# Editing a nanobody against mitochondrial aspartate aminotransferase

The target is a portion of mitochondrial aspartate aminotransferase. The site is a mostly helical surface with adjoining loops, and the binder is a 126-residue nanobody.

Target sequence: MADRIISMRQSLVQLLAKEGSQRDWSHIVNQIGMFCFSGLTPEQVDRLTQDYSIYLTRDGRISIAGLSSSNVHHLAHAMHQVTK

Starting nanobody: QVQLVESGGGLVQPGGSLRLSCAASGSVSKLRSNGWYRQAPGKQRELVAHIINPYLIEYADSVKGRFTISRDNAKNTVYLQMNSLKPEDTAVYYCNEESYRLRRNGRTGYEIYDSWGQGTQVTVSS

Here is the predicted structure of the unmutated complex.
């Protein structure tokens, strides 16, 4: 569990970098636990929901435990699109 | 910045096995992904297998179920186990690493480094 959570946090940051993000996402790697405070604004979260069908609470919490190969690439792409 | 050296290629009969190794040296990053690519004569280089972490692995359809990519982070070495080899697998195999480093020079964003090995020949023939 812990190894998987750590790996997914690192992978999310890598995928954001690969998308071309110019933001510092190091807080995603430095946080611990099953959830990540993404740093997205409520307006950016609304865009994730409307444009990408990604449903977060408006405080921008991401369930790291819910990430997998089936969703992490989509999440990284969407996060970059709403923050660029 | 990262140097990659492949080994383990060679001549093998159809149905045989080979294990390729890709040893990384230099400034190896924790934020990285690794891949194996191959190029047969007269063809474009194609992805064979890609690993971001043990939970995020991708294979080309043509090798799925026969090839396995793995990574030993302690040894900075990536492996490709190739089983049930076919003549169509004959190619030069290249390992690749994409690594990501946060800029520290007053800029935002990430530096992306793309490193390739020299290639190792795999020949599957009777």
């Amino acid at each position: 569990m812990a190894d998987r959570i750590i790996s997914m946090r690192q992978s999310l940051v890598q995928l954001l970098a690969k998308e071309g993000s110019q933001r510092d996402w190091s807080h995603i790697v430095n946080q611990i636990g099953m959830f990540c405070f993404s740093g997205l604004t409520p307006e950016q979260v609304d865009r994730l929901t409307q444009d990408y069908s990604i449903y977060l609470t408006r405080d921008g919490r991401i369930s790291i435990a819910g990430l997998s190969s089936s969703n992490v690439h989509h999440l990284a792409h969407a996060m970059h699109q709403v923050t660029k | 910045q990262v140097q990659l050296v492949e080994s383990g290629g060679g001549l093998v009969q159809p149905g045989g096995s080979l294990r390729l190794s890709c040893a990384a040296s230099g400034s190896v990053s924790k934020l990285r992904s690794n891949g194996w690519y191959r190029q047969a004569p007269g063809k474009q280089r194609e992805l064979v297998a890609h690993i971001i972490n043990p939970y995020l692995i991708e294979y080309a359809d043509s090798v799925k179920g026969r090839f396995t990519i793995s990574r030993d982070n302690a040894k900075n070495t990536v492996y490709l186990q190739m089983n049930s080899l076919k003549p169509e697998d004959t190619a030069v195999y290249y390992c690749n690493e994409e690594s990501y480093r946060l800029r520290r020079n007053g800029r935002t964003g990430y530096e992306i480094y793309d490193s390739w090995g020299q290639g190792t020949q795999v020949t599957v023939s009777s």

All structures and binding outcomes here are computed, with no experiment behind them. Numbering is sequential along each chain and follows no antibody scheme.

In the starting model, CDR1 lies against target Q10 and Q14, and CDR2 covers target R4, S7, M8, S11, S69 and V72. CDR3 runs from target V13, Q14, A17 and K18 to the loop at Q22–W25. Each mutant is built on the best design so far, called the template, and compared with it.

## 1. L56P and Y100N

If the binder takes on L56P and Y100N, its engagement with the target is predicted to be severely impaired. In the template, L56 in CDR2 rests on target M8, S69 and V72, and Y100 in CDR3 covers target Q14, A17 and K18. The mutant cannot be placed reliably. Both edits remove packing surface, which may explain the loss, but their effects cannot be separated. Neither is kept.

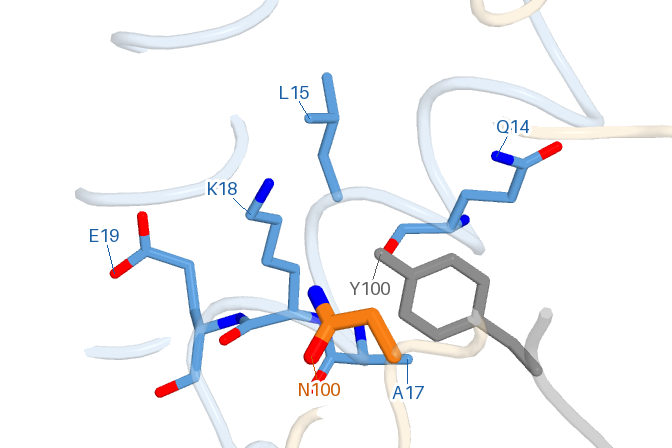
Y100N laid onto the template's pose near target Q14, A17 and K18, with the old side chain gray, the new one orange and target residues blue. The close-ups each come from a single predicted structure, whose polar contacts are dashed; the description keeps to bonds found in a majority of the models.

## 2. N53V and L56N

Together, N53V and L56N are a predicted loss for binding. Binder N53, in CDR2, hydrogen-bonds to target S11 and the backbone of S7, which a valine side chain cannot do. Asparagine at 56 would bring a polar amide to nonpolar target M8 and V72. Either could hurt, but the mutant's pose is too uncertain to tell. The template stands.

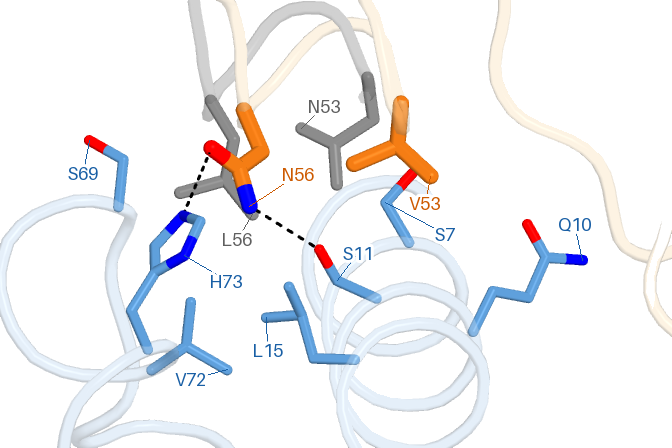
L56N and N53V with target S7, S11, S69 and V72.

## 3. L31F

The L31F mutant has about the same computed affinity as the template. Binder L31, in CDR1, touches target Q10 and Q14, while phenylalanine keeps only Q10. Elsewhere, binder I52 reaches target L15, and binder Y110 gains packing against target W25 and a hydrogen bond to the R23 backbone. These changes may cancel out, and L31 stays.

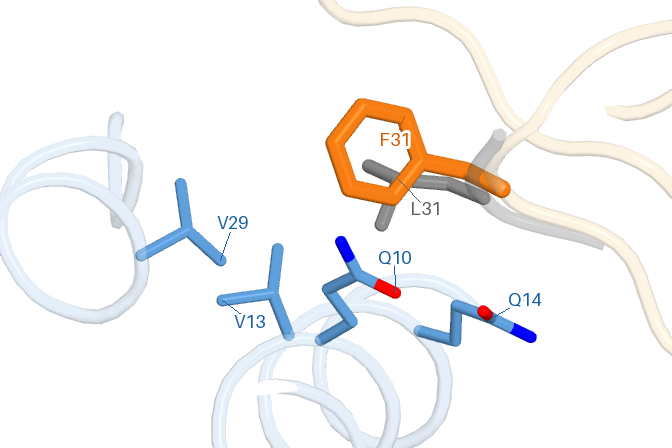
L31F with target Q10, V13, Q14 and V29.

## 4. Y100W

Where Y100W is made, modelled affinity drops sharply. Tyrosine lies against target Q14, A17 and K18, but with tryptophan no dependable complex emerges. The larger double ring is probably too bulky for this spot on the helix. The edit is dropped.

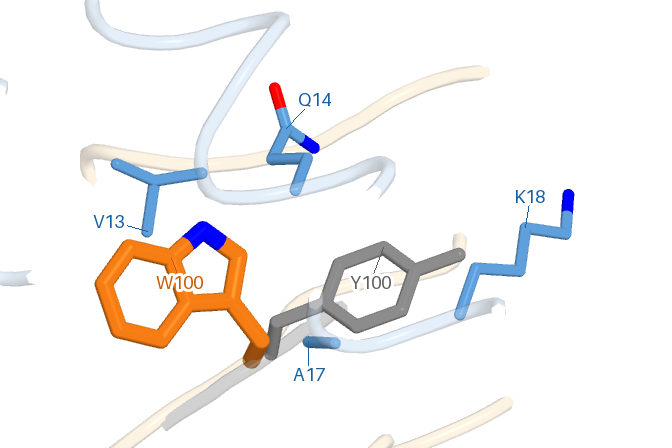
Y100W with target V13, Q14, A17 and K18.

## 5. Y100I and T108P

Per the model, Y100I with T108P probably boosts affinity. Isoleucine keeps target Q14 and A17 and exchanges K18 for V13, a plausible match for a compact aliphatic side chain. Further along CDR3, proline gives up threonine's hydrogen bond to the target Q22 backbone and only grazes that residue. Neither edit is tested alone, so the gain belongs to the pair. Both enter the template.

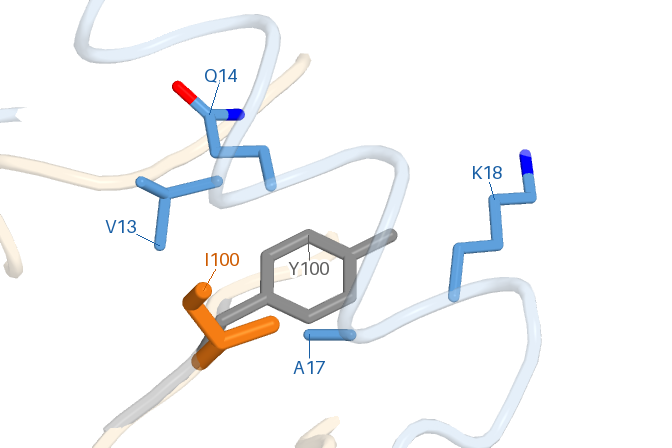
Y100I with target V13, Q14, A17 and K18.

## 6. E98L

If E98L is tested, it is expected to come out ahead of the template. This CDR3 edit trades a salt bridge with target K18 for packing against both A17 and K18. Leucine may suit the alanine methyl and the hydrocarbon stem of lysine. Around target Q14, binder L31 and S33 gain hydrogen bonds, while binder R32 loses its bond and L31 its packing. E98L is carried forward.

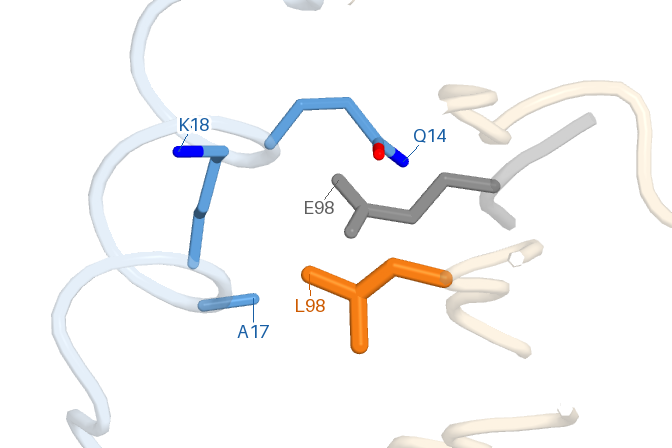
E98L with target Q14, A17 and K18.

## 7. H50R

With H50R, the binder's modelled engagement will likely be impaired. H50, in CDR2, leans on target K18. Arginine keeps that contact but places a positive charge beside the lysine's own. Repulsion probably outweighs the contacts gained elsewhere, such as binder L56 against target H73. H50 stays.

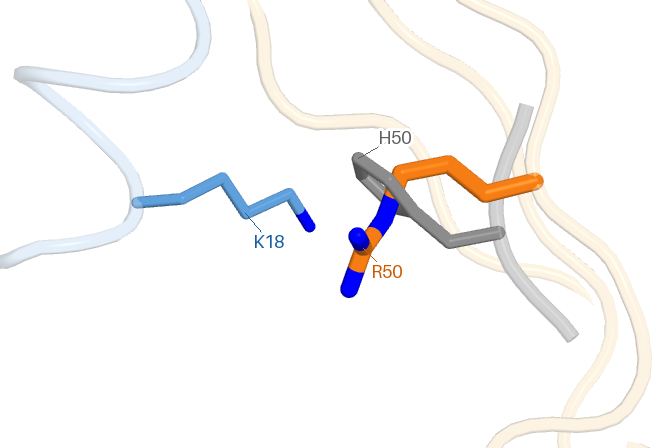
H50R with target K18.

## 8. Y55V and I112L

Y55V with I112L is a computed loss for binding. In this template, Y55 in CDR2 only brushes target S7 and S69, and valine retains just the light touch on S69. In CDR3, leucine at 112 meets target A17 as isoleucine does. Binder L102 and Y110 lose packing around target R23–S26, although binder E58 and G109 gain polar contacts. These mixed changes identify no single cause, and neither edit is kept.

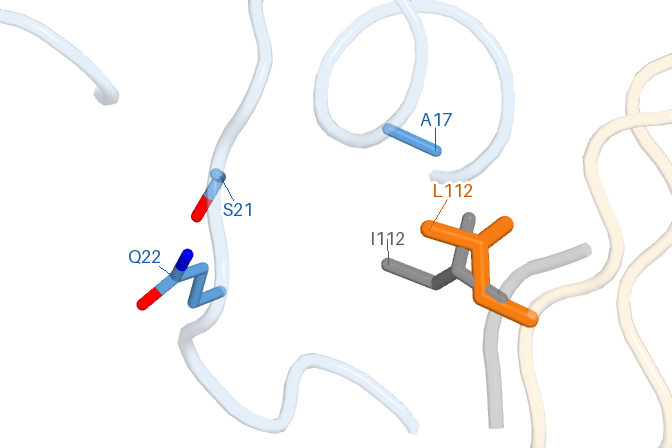
I112L with target A17, S21 and Q22.

## 9. V28I and I100W

The mutant carrying V28I and I100W has far lower predicted affinity than the template. V28, in CDR1, has no lasting target contact, whereas binder I100 sits on target V13, Q14 and A17. The mutant yields no trustworthy pose. Tryptophan is the likelier cause, since it also does badly alone in mutant 4. The template is unchanged.

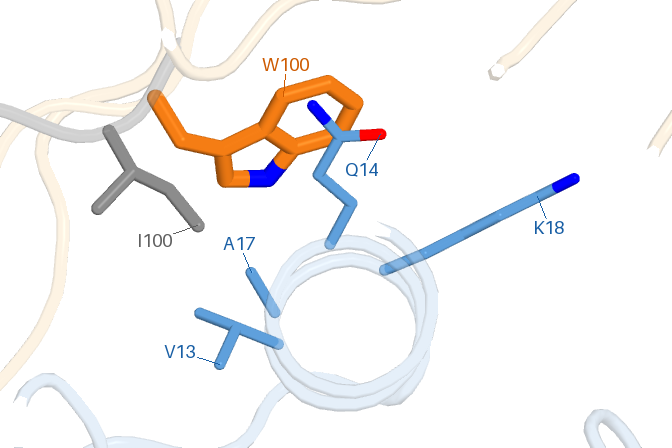
I100W with target V13, Q14, A17 and K18.

## 10. L98A

Where L98A is made, predicted affinity falls steeply. Leucine spans target A17 and K18, and with alanine the model cannot settle on a binding arrangement. A methyl group is presumably too short to reach them. This suggests that E98L helps by adding nonpolar packing, beyond simply removing a charge. L98 stays.

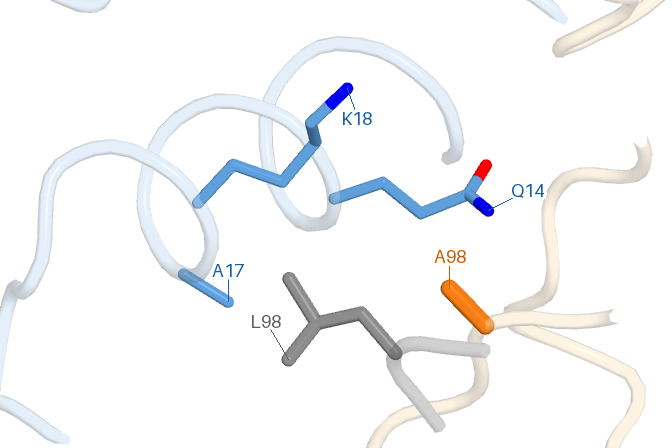
L98A with target Q14, A17 and K18.

## 11. Y110H

Per the model, Y110H probably lowers affinity a great deal. Y110, in CDR3, lies between target V13 and the stretch of R23, D24, W25 and S26. The histidine mutant has no reliable placement, perhaps because its smaller, more polar ring cannot fill that space. Y110 is retained.

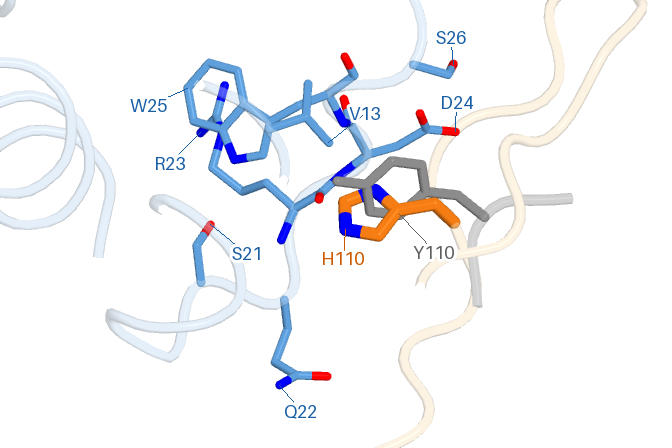
Y110H laid onto the template's pose, with target V13 and S21–S26.

## 12. L31I and Y110I

L31I with Y110I is expected to come out far behind the template. Binder L31 touches target Q10 and bonds to Q14 through its backbone, while binder Y110 links the target's helix and loop. The mutant's contacts cannot be assigned with confidence. Losing the tyrosine ring would fit with mutant 11, though L31I may contribute. Both edits are dropped.

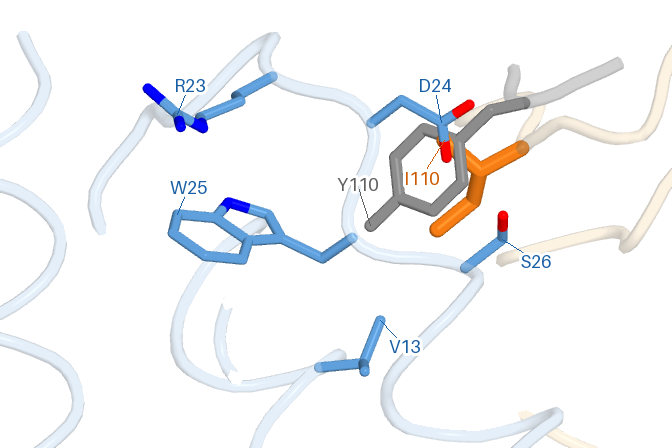
Y110I with target V13 and R23–S26.

## 13. L31Y and P54E

If the binder takes on L31Y and P54E, its engagement is predicted to be enhanced. Tyrosine keeps target Q10 and extends to V29. Position 54, in CDR2, makes no persistent contact as either proline or glutamate. Binder S33 gains packing on target Q14 and binder N53 bonds to the target S7 backbone, while binder Y110 loses target V13.

The added reach at 31 may help, but the similar phenylalanine is neutral on an earlier template, and removing a proline could alter CDR2. Both edits are carried forward without separate credit.

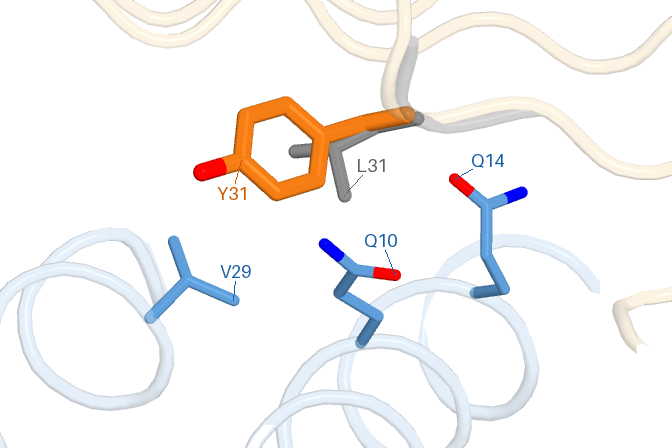
L31Y with target Q10, Q14 and V29.

## 14. I112T

I112T is a modelled loss for binding. Isoleucine sits against target A17, which the smaller, polar threonine hardly reaches. No other contact changes, so reduced nonpolar cover of the alanine is the likely reason. I112 stays.

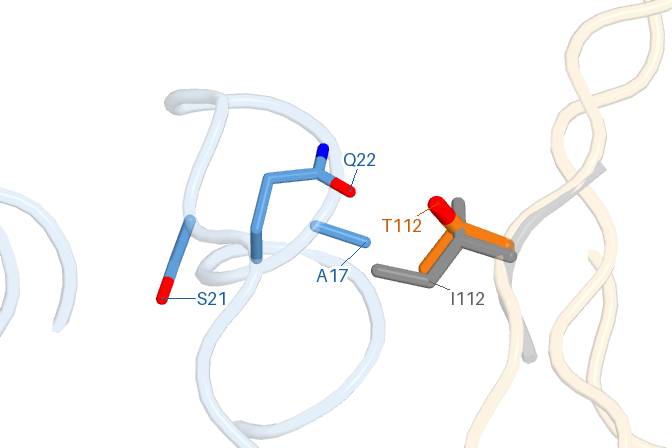
I112T with target A17, S21 and Q22.

## 15. Y55I and I100F

With Y55I and I100F, computed affinity is far below the template's. Binder Y55 now lies across target R4, S7 and M8, and isoleucine loses these for a glancing contact with target S69. Phenylalanine at 100 keeps target V13 and Q14 but leaves A17. Binder Y31, I52 and N53 also lose contacts, while binder E58 and G109 gain the same ones as in mutant 8. Both mutants replace Y55, hinting that its ring helps set the binder's position, though neither isolates it. The template stands.

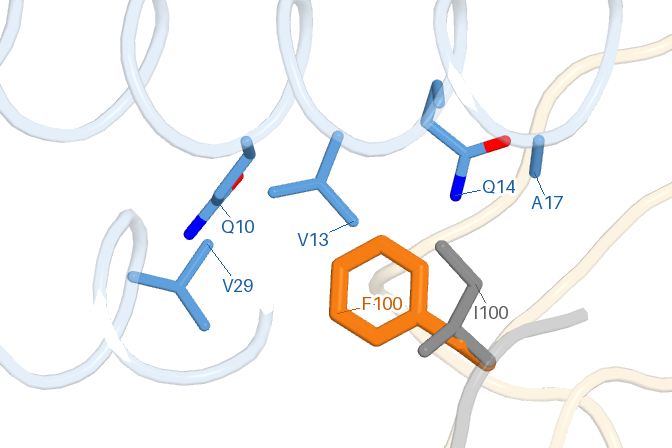
I100F with target Q10, V13, Q14, A17 and V29.

## 16. L56T

Where L56T is made, predicted affinity climbs. Leucine touches target M8, S11, S69 and V72. Threonine keeps only S11 but adds a hydrogen bond to it, and binder Y110 regains target V13. A well-placed hydroxyl seems to be worth more here than broader packing. Polarity alone may not suffice, since asparagine at 56 is part of a losing pair in mutant 2. L56T is kept.

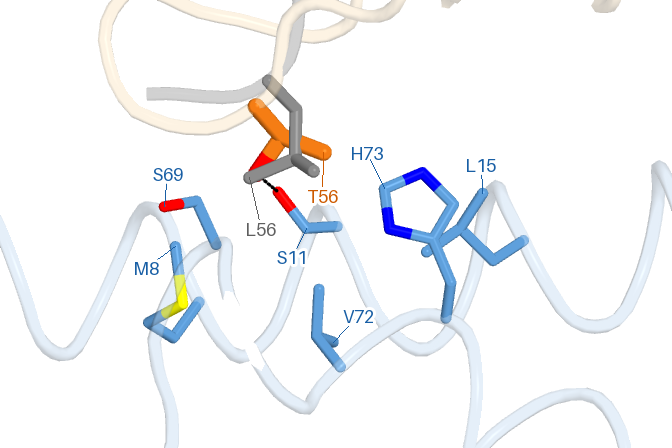
L56T with target M8, S11, S69 and V72.

## The resulting design

Mutant 16 is the best overall, carrying L31Y, P54E, L56T, E98L, Y100I and T108P. It is predicted to bind far better than the starting nanobody, and its interface is modelled with confidence.

Final sequence: QVQLVESGGGLVQPGGSLRLSCAASGSVSKYRSNGWYRQAPGKQRELVAHIINEYTIEYADSVKGRFTISRDNAKNTVYLQMNSLKPEDTAVYYCNELSIRLRRNGRPGYEIYDSWGQGTQVTVSS

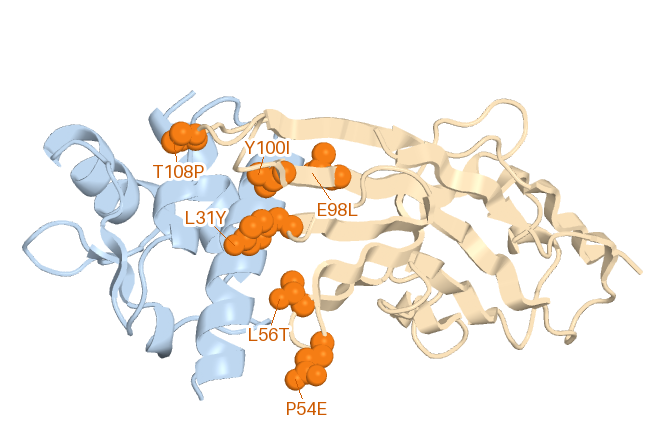
The final complex, with the target pale blue, the binder pale orange and side chains that differ from the start as orange spheres.

## What this target wants

The predictions favor medium-sized aliphatic side chains over target V13, A17 and the stem of K18, supplied by binder L98, I100 and I112. They also favor tyrosine at binder position 110, against target V13 and R23–S26.

The helix's polar residues are met with hydrogen bonds: binder N53 and T56 to target S11, and binder S33 and the Y31 backbone to target Q14. Around these, binder Y31 covers target Q10 and V29, binder I52 covers target S11, Q14 and L15, and binder Y55 covers target R4, S7 and M8.

In the binder, the predictions argue against tryptophan at 100, shorter side chains at 98 or 112, replacing Y110, and a positive charge at 50 beside target K18. They also disfavor branched aliphatic residues at 55, although that evidence comes only from paired edits.